The starting design is an antibody Fv directed at a DUF2190 domain-containing protein from Actinomycetes, and the model cannot say with confidence how it sits there. Every structure and binding effect here is a computed prediction, not a laboratory measurement.

Target: MSNPTFSLGELTRKAGKPVEKFRLVKETEGKIEHAGAEDFPFGVITEAAAPQTGPEDNVLAHGLPEIVRVGTTQRVVNIATDDVITAGAVVYAAADGKVSDQGSIKVGIADRAVKNGLVRVHLFHPSIFAPTAGSPAPTPAEN

Starting design: VH: EVQLVESGGGLVKPGGSLKLSCAASGFSVIDYQMSWVRQTPEKRLEWVAMILGKKGATYYPDSVKGRFTISRDNAKNTLYLQMSSLRSEDTAMYYCARADIGIPFLYWGQGTLVTVSA VL: DIQMTQSPASQSASLGESVTITCLASQTIENDLAWYQQKPGKSPQLLIYAASNLADGVPSRFSGSGSGTKFSFKISSLQAEDFVSYYCQQDYTQLPTFGGGTKLEIK

H: and L: mark the binder's heavy and light chains, and residues without a prefix belong to the target. Numbering is sequential along each chain. Each mutant is built on and compared with the working design, the best so far.

Q: Is the binder predicted to bind better with H:p.Gln33Glu, H:p.Asp100Ser and L:p.Leu95Ser?

A: No, worse. Neither version settles into a reliable position, so there are no contacts to explain why.

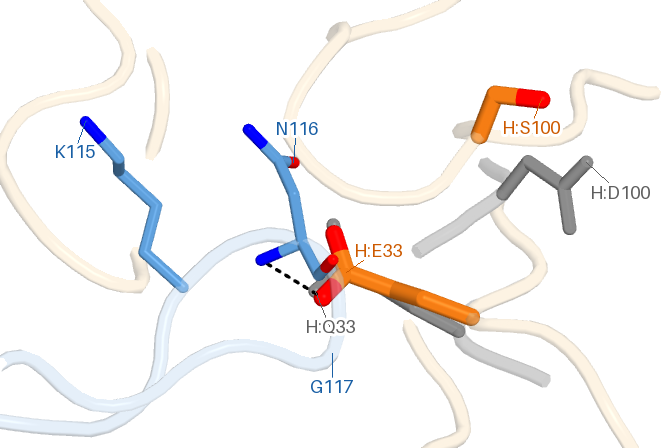
H:p.Gln33Glu and H:p.Asp100Ser with Lys115, Asn116 and Gly117; old side chains are gray, new ones orange and target residues blue. The close-ups each come from a single predicted structure, whose polar contacts are dashed; some don't hold up in repeat predictions, and the text doesn't count them.

Q: What's the likely effect of L:p.Asn31Tyr?

A: Likely a loss in binding. With this aromatic ring in CDR-L1 the placement remains uncertain, and the cause is unclear.

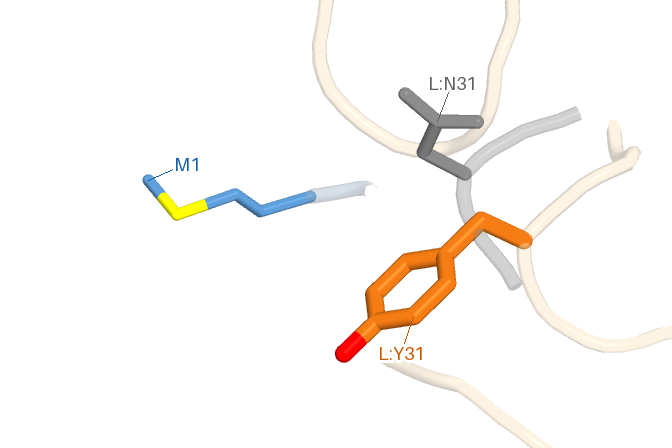
L:p.Asn31Tyr with Met1.

Q: Does L:p.Pro96Asp reduce predicted affinity?

A: No, affinity seems to increase. The binder now takes a definite position, with L:Asp96 in CDR-L3 forming a salt bridge to Lys115. Proline offers no such charge, so this pairing plausibly anchors the complex. The mutant becomes the working design.

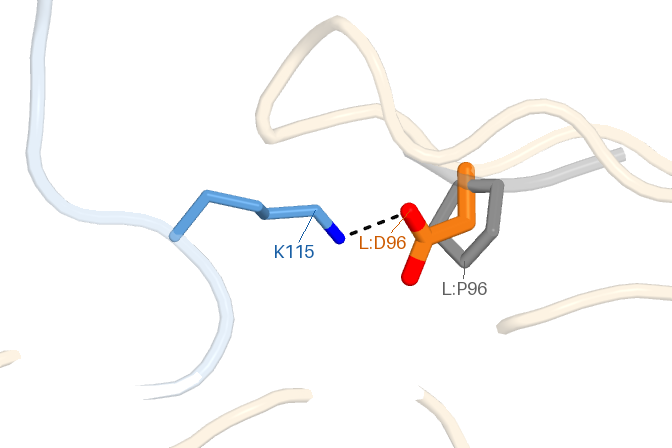
L:p.Pro96Asp with Lys115.

Q: How would binding shift with H:p.Ala57Phe, H:p.Ile101Val and L:p.Gln94Trp?

A: It would likely weaken sharply. In the working design, H:Ala57 rests against Val84, H:Ile101 lies against Gly117 and Leu118, and L:Gln94 hydrogen-bonds to the Val114 backbone. The mutant has no dependable placement. Added bulk, shorter hydrophobic reach or the loss of the glutamine amide could each be responsible.

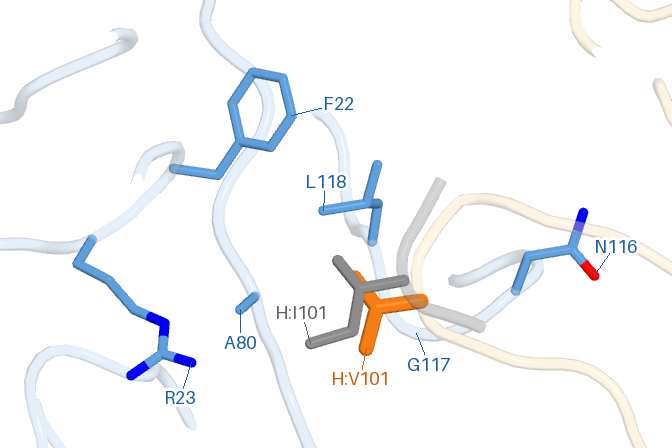
H:p.Ile101Val with Phe22, Gly117 and Leu118.

Q: Can I order H:p.Gly53Tyr with H:p.Ala57Thr without worrying about losing binding?

A: No, binding likely drops steeply. In CDR-H2, H:Gly53 grazes Asp82 and Val84, while H:Ala57 leans on Val84. Enlarging both leaves the docking uncertain, perhaps because this target loop allows little room.

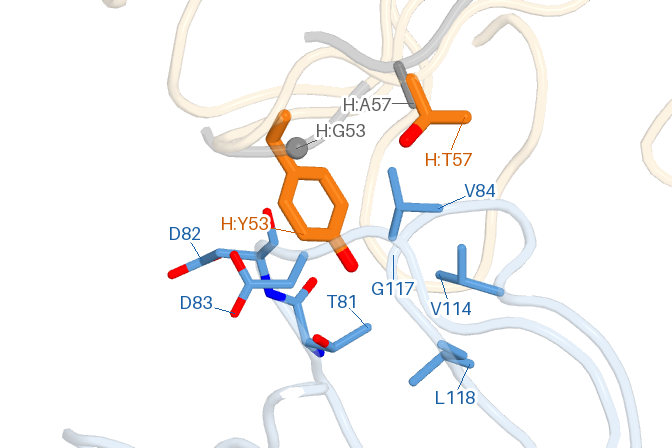
H:p.Gly53Tyr and H:p.Ala57Thr, laid onto the earlier design's pose, with Asp82 and Val84.

Q: Is binding predicted to improve with H:p.Gln33Glu, H:p.Ala99Asn and L:p.Asp91Asn?

A: No, it is far worse. All three original residues meet Asn116: H:Gln33 and L:Asp91 through hydrogen bonds, H:Ala99 through packing. The mutant cannot be placed reliably. Rearranging donors and acceptors around one asparagine may spoil the fit, though no single mutation can be blamed.

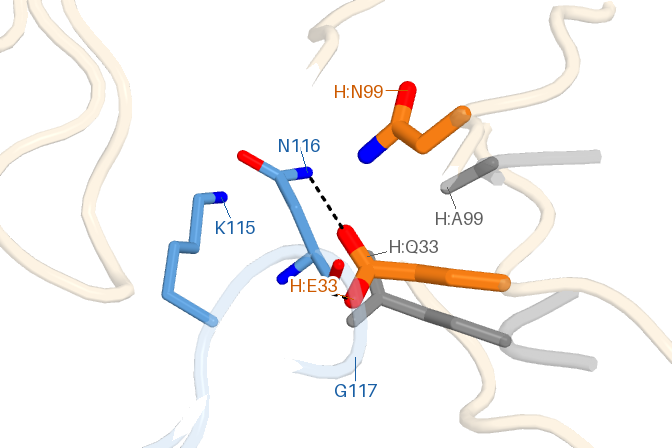
H:p.Gln33Glu and H:p.Ala99Asn with Lys115, Asn116 and Gly117.

Q: What's the likely effect of H:p.Tyr59Trp, H:p.Ala99Gly and L:p.Asp32Thr?

A: Likely a large loss in binding. H:Tyr59 only brushes Val84, but the other mutations remove the methyl against Asn116 and the charge that bridges to Arg112. Either loss might explain why no clear binding position remains.

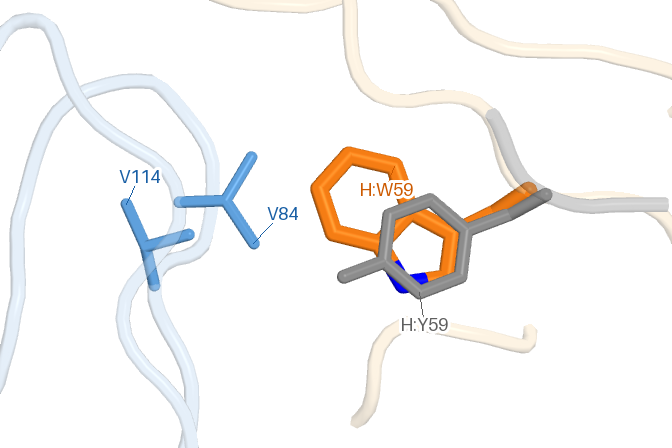
H:p.Tyr59Trp with Val84 and Val114.

Q: Do H:p.Gly53Leu and H:p.Ala99Tyr reduce predicted affinity?

A: Yes, affinity seems to decrease greatly. Small residues beside Asp82 and Asn116 give way to bulky ones, and the model no longer finds a convincing fit. Crowding at either spot is a reasonable guess.

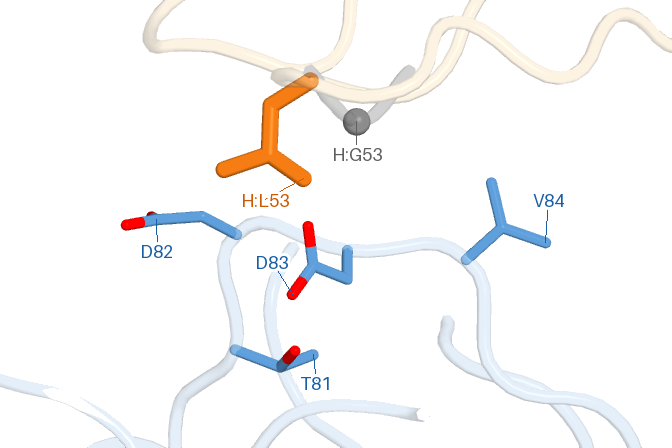
H:p.Gly53Leu, laid onto the earlier design's pose, with Asp82 and Val84.

Q: How would binding shift with H:p.Ile101His, L:p.Asp32Asn and L:p.Tyr92His?

A: It would likely weaken a great deal. The working design holds Arg112 between a salt bridge from L:Asp32 and packing from L:Tyr92. The mutant alters both, puts a polar ring where isoleucine met Leu118, and loses its defined position. These effects cannot be separated.

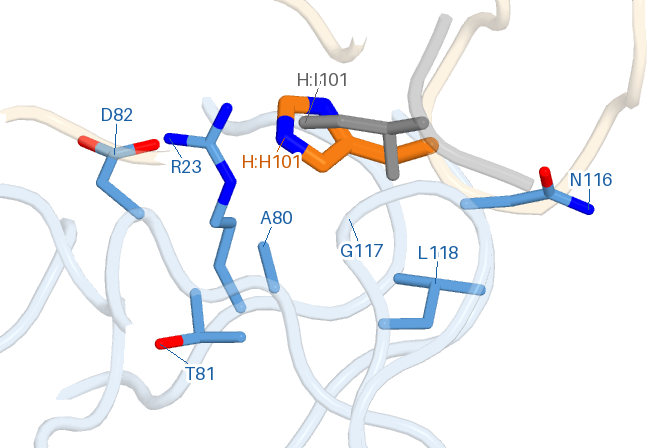
H:p.Ile101His with Gly117 and Leu118.

Q: Can I order H:p.Gly102Gln without worrying about losing binding?

A: No, binding likely drops sharply. H:Gly102 in CDR-H3 makes a backbone-to-backbone hydrogen bond with Asn116, and this mutation alone leaves the complex unresolved. Glycine probably allows a close approach or a backbone shape that glutamine cannot match.

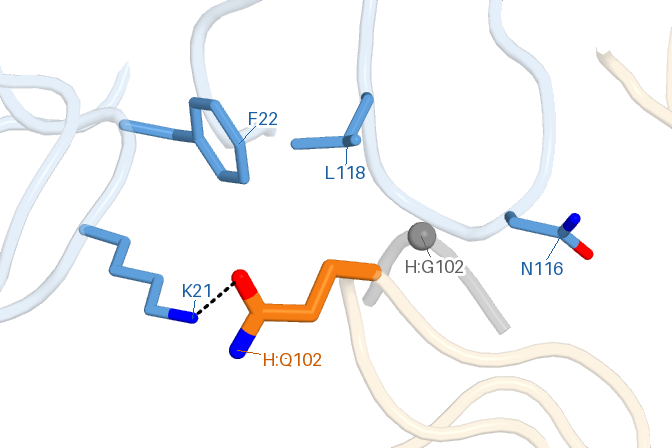
H:p.Gly102Gln with Phe22, Asn116 and Leu118.

Q: Is the binder predicted to bind better with H:p.Gln33Thr, H:p.Tyr59Arg and L:p.Glu30Asp?

A: No, much worse. The mutant shortens the side chains that hydrogen-bond to Asn116 and bridge to Arg120, and puts a charge near nonpolar Val84. Its placement is unreliable, possibly because the shorter residues fall out of reach.

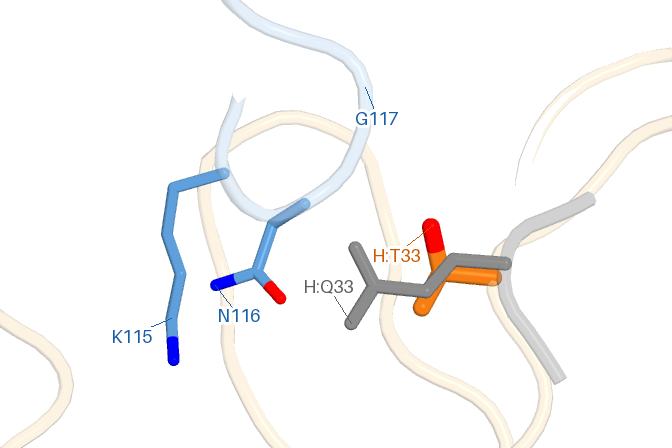
H:p.Gln33Thr with Lys115, Asn116 and Gly117.

Q: What's the likely effect of H:p.Asp31Ser, H:p.Leu52Phe and H:p.Ala99Ser?

A: Likely a large gain in binding. Where H:Leu52 touched Val84, H:Phe52 spreads across Asp82, Asp83, Val114 and Gly117, spanning two target loops. H:Ser31 gives up a faint contact with Asp82, and H:Ser99 only skims Asn116. H:Ala57 leaves Val84 and H:Ile101 leaves Gly117.

The ring's broader packing may drive the gain, and removing an acid near Asp82 may ease repulsion, but neither is tested alone. All three mutations enter the working design.

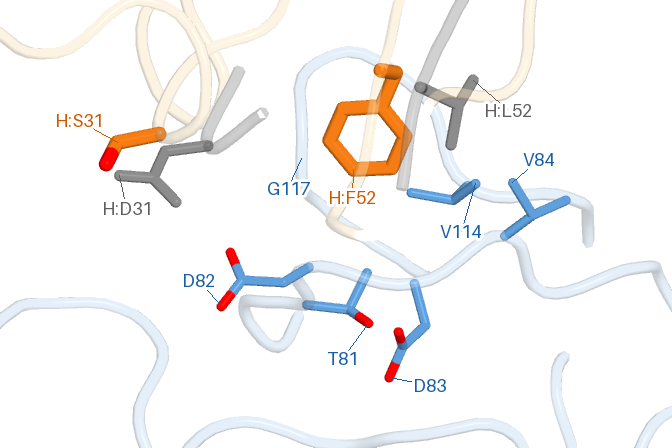
H:p.Leu52Phe and H:p.Asp31Ser with Asp82, Asp83, Val84, Val114 and Gly117.

Q: Do H:p.Gln33Tyr and H:p.Asp100Tyr reduce predicted affinity?

A: Yes, affinity seems to decrease markedly. H:Gln33 hydrogen-bonds to both the backbone and side chain of Asn116, which H:Asp100 just brushes. With two tyrosines there, no trustworthy arrangement emerges. The rings may crowd Asn116 while failing to replace the amide.

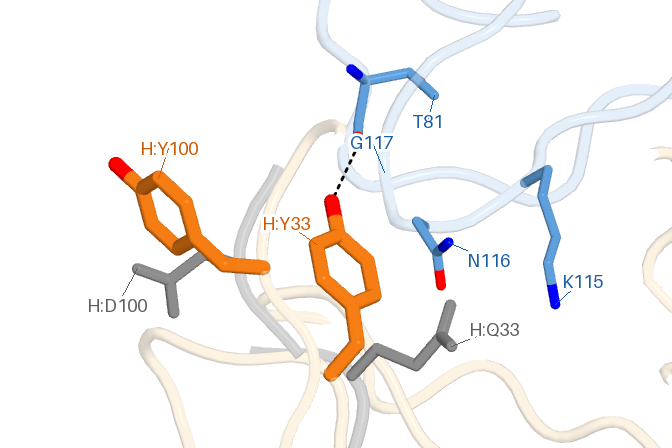
H:p.Gln33Tyr and H:p.Asp100Tyr with Lys115, Asn116 and Gly117.

Q: How would binding shift with H:p.Gly53Thr, L:p.Glu30Asp and L:p.Tyr92Phe?

A: It would likely weaken considerably. Yet L:Asp30 keeps the salt bridges to Arg112 and Arg120, L:Phe92 still lies against Arg112, H:Thr53 gains a hydrogen bond to the Asp82 backbone, and H:Ala57 returns to Val84. The contacts do not explain this loss.

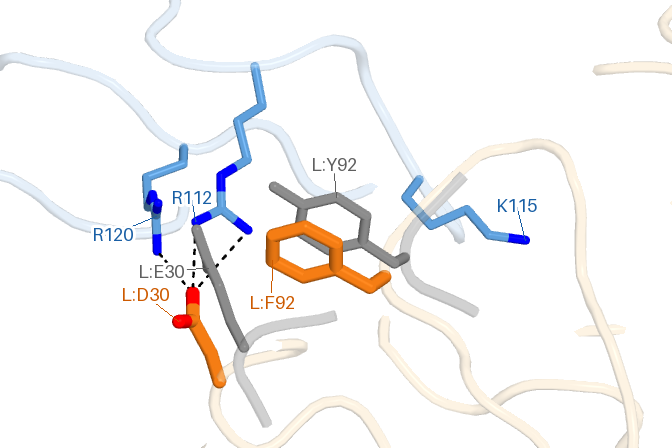
L:p.Glu30Asp and L:p.Tyr92Phe with Arg112, Lys115 and Arg120.

Q: Can I order H:p.Gly53Leu with L:p.Asp32Asn without worrying about losing binding?

A: No, binding likely drops a long way. The mutant adds bulk beside Asp82 and neutralizes a salt-bridge partner of Arg112, and its position becomes doubtful. Both mutations have appeared in other losing combinations, but neither alone.

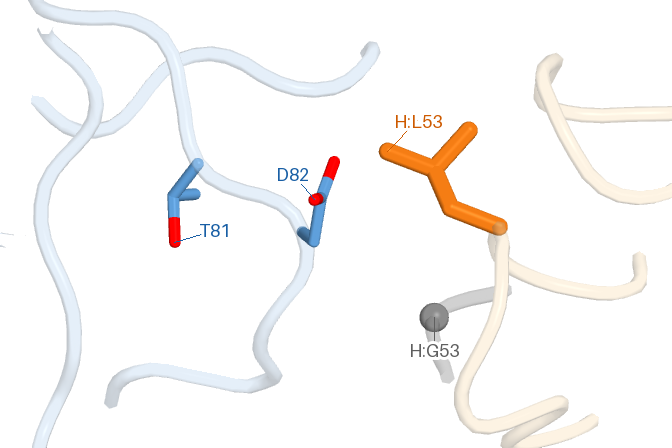
H:p.Gly53Leu with Thr81 and Asp82.

Q: Is binding predicted to improve with H:p.Ser28Thr and H:p.Asp100Gly?

A: Yes, it is better. H:Thr28, like the serine, makes no lasting target contact, and H:Gly100 grazes Asn116 as the aspartate did. The visible change is next door, where H:Ser99 now packs against Asn116 and hydrogen-bonds to it. Glycine may let CDR-H3 settle closer, although its effect is not isolated. Both mutations join the working design.

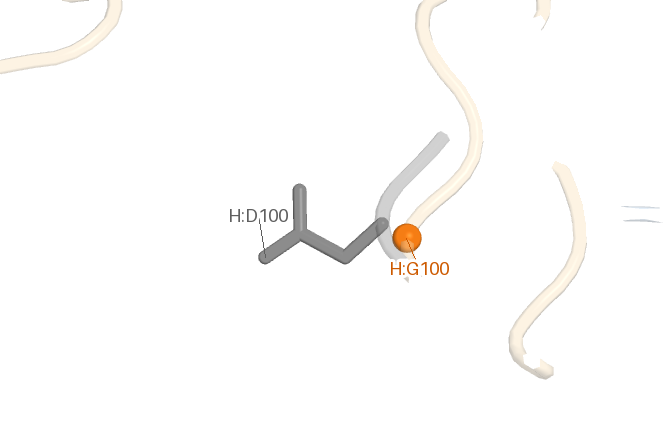
H:p.Asp100Gly, with no target residue close enough to be drawn.

Q: What's the likely effect of H:p.Lys54Leu and H:p.Tyr59Leu?

A: Likely a loss in binding. H:Leu54 keeps the lysine's backbone hydrogen bond and packing with Asp82, but cannot form its salt bridge to Asp83. H:Leu59 loses the light touch on Val84. Across the interface, Lys115 gains a salt bridge with L:Asp32 but loses its bonds to L:Asp96 and the L:Thr93 backbone. Removing a positive charge from beside an acidic loop plausibly contributes.

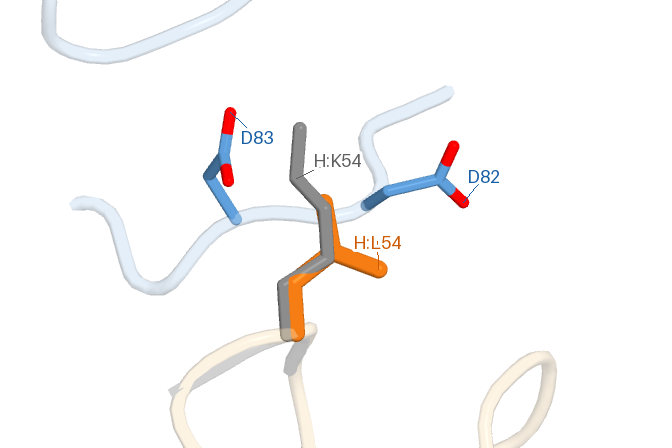
H:p.Lys54Leu with Asp82 and Asp83.

The best design overall carries H:p.Ser28Thr, H:p.Asp31Ser, H:p.Leu52Phe, H:p.Ala99Ser, H:p.Asp100Gly and L:p.Pro96Asp. It is predicted to bind far better than the start, with moderate confidence in the modelled interface.

Final design: VH: EVQLVESGGGLVKPGGSLKLSCAASGFTVISYQMSWVRQTPEKRLEWVAMIFGKKGATYYPDSVKGRFTISRDNAKNTLYLQMSSLRSEDTAMYYCARSGIGIPFLYWGQGTLVTVSA VL: DIQMTQSPASQSASLGESVTITCLASQTIENDLAWYQQKPGKSPQLLIYAASNLADGVPSRFSGSGSGTKFSFKISSLQAEDFVSYYCQQDYTQLDTFGGGTKLEIK

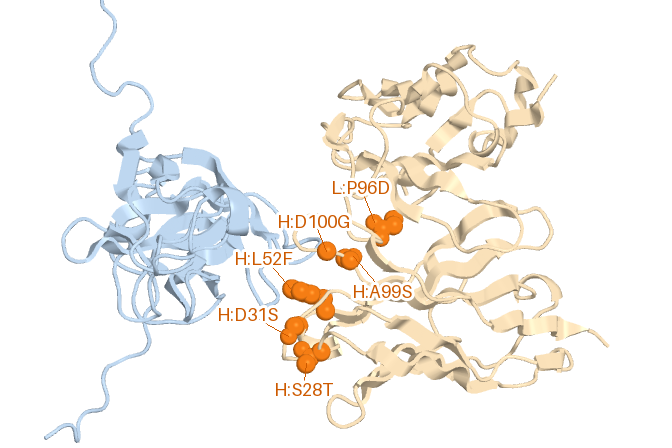
The whole final complex, with the target pale blue, the binder pale orange and side chains that differ from the start as orange spheres.

Q: What does this target want from a binder?

A: The predictions favor a polar cradle around Asn116: an amide at H:Gln33, a small hydroxyl at H:Ser99, an acid at L:Asp91 and the bare backbone of H:Gly102. They also favor complementary charges, with L:Asp96 facing Lys115, L:Glu30 and L:Asp32 facing Arg112, L:Glu30 also reaching Arg120, and H:Lys54 facing Asp83. Packing comes from the aromatic H:Phe52 across Thr81, Asp82, Val114 and Gly117, and from aliphatic H:Ile101 on Leu118. L:Thr93 and L:Gln94 add hydrogen bonds to Lys115 and the Val114 backbone.

The predictions argue against replacing H:Gly53 or H:Gly102, putting large rings around Asn116, and neutralizing salt-bridge partners. Of these warnings, only the one for H:Gly102 rests on a single mutation; the rest are inferred from combinations.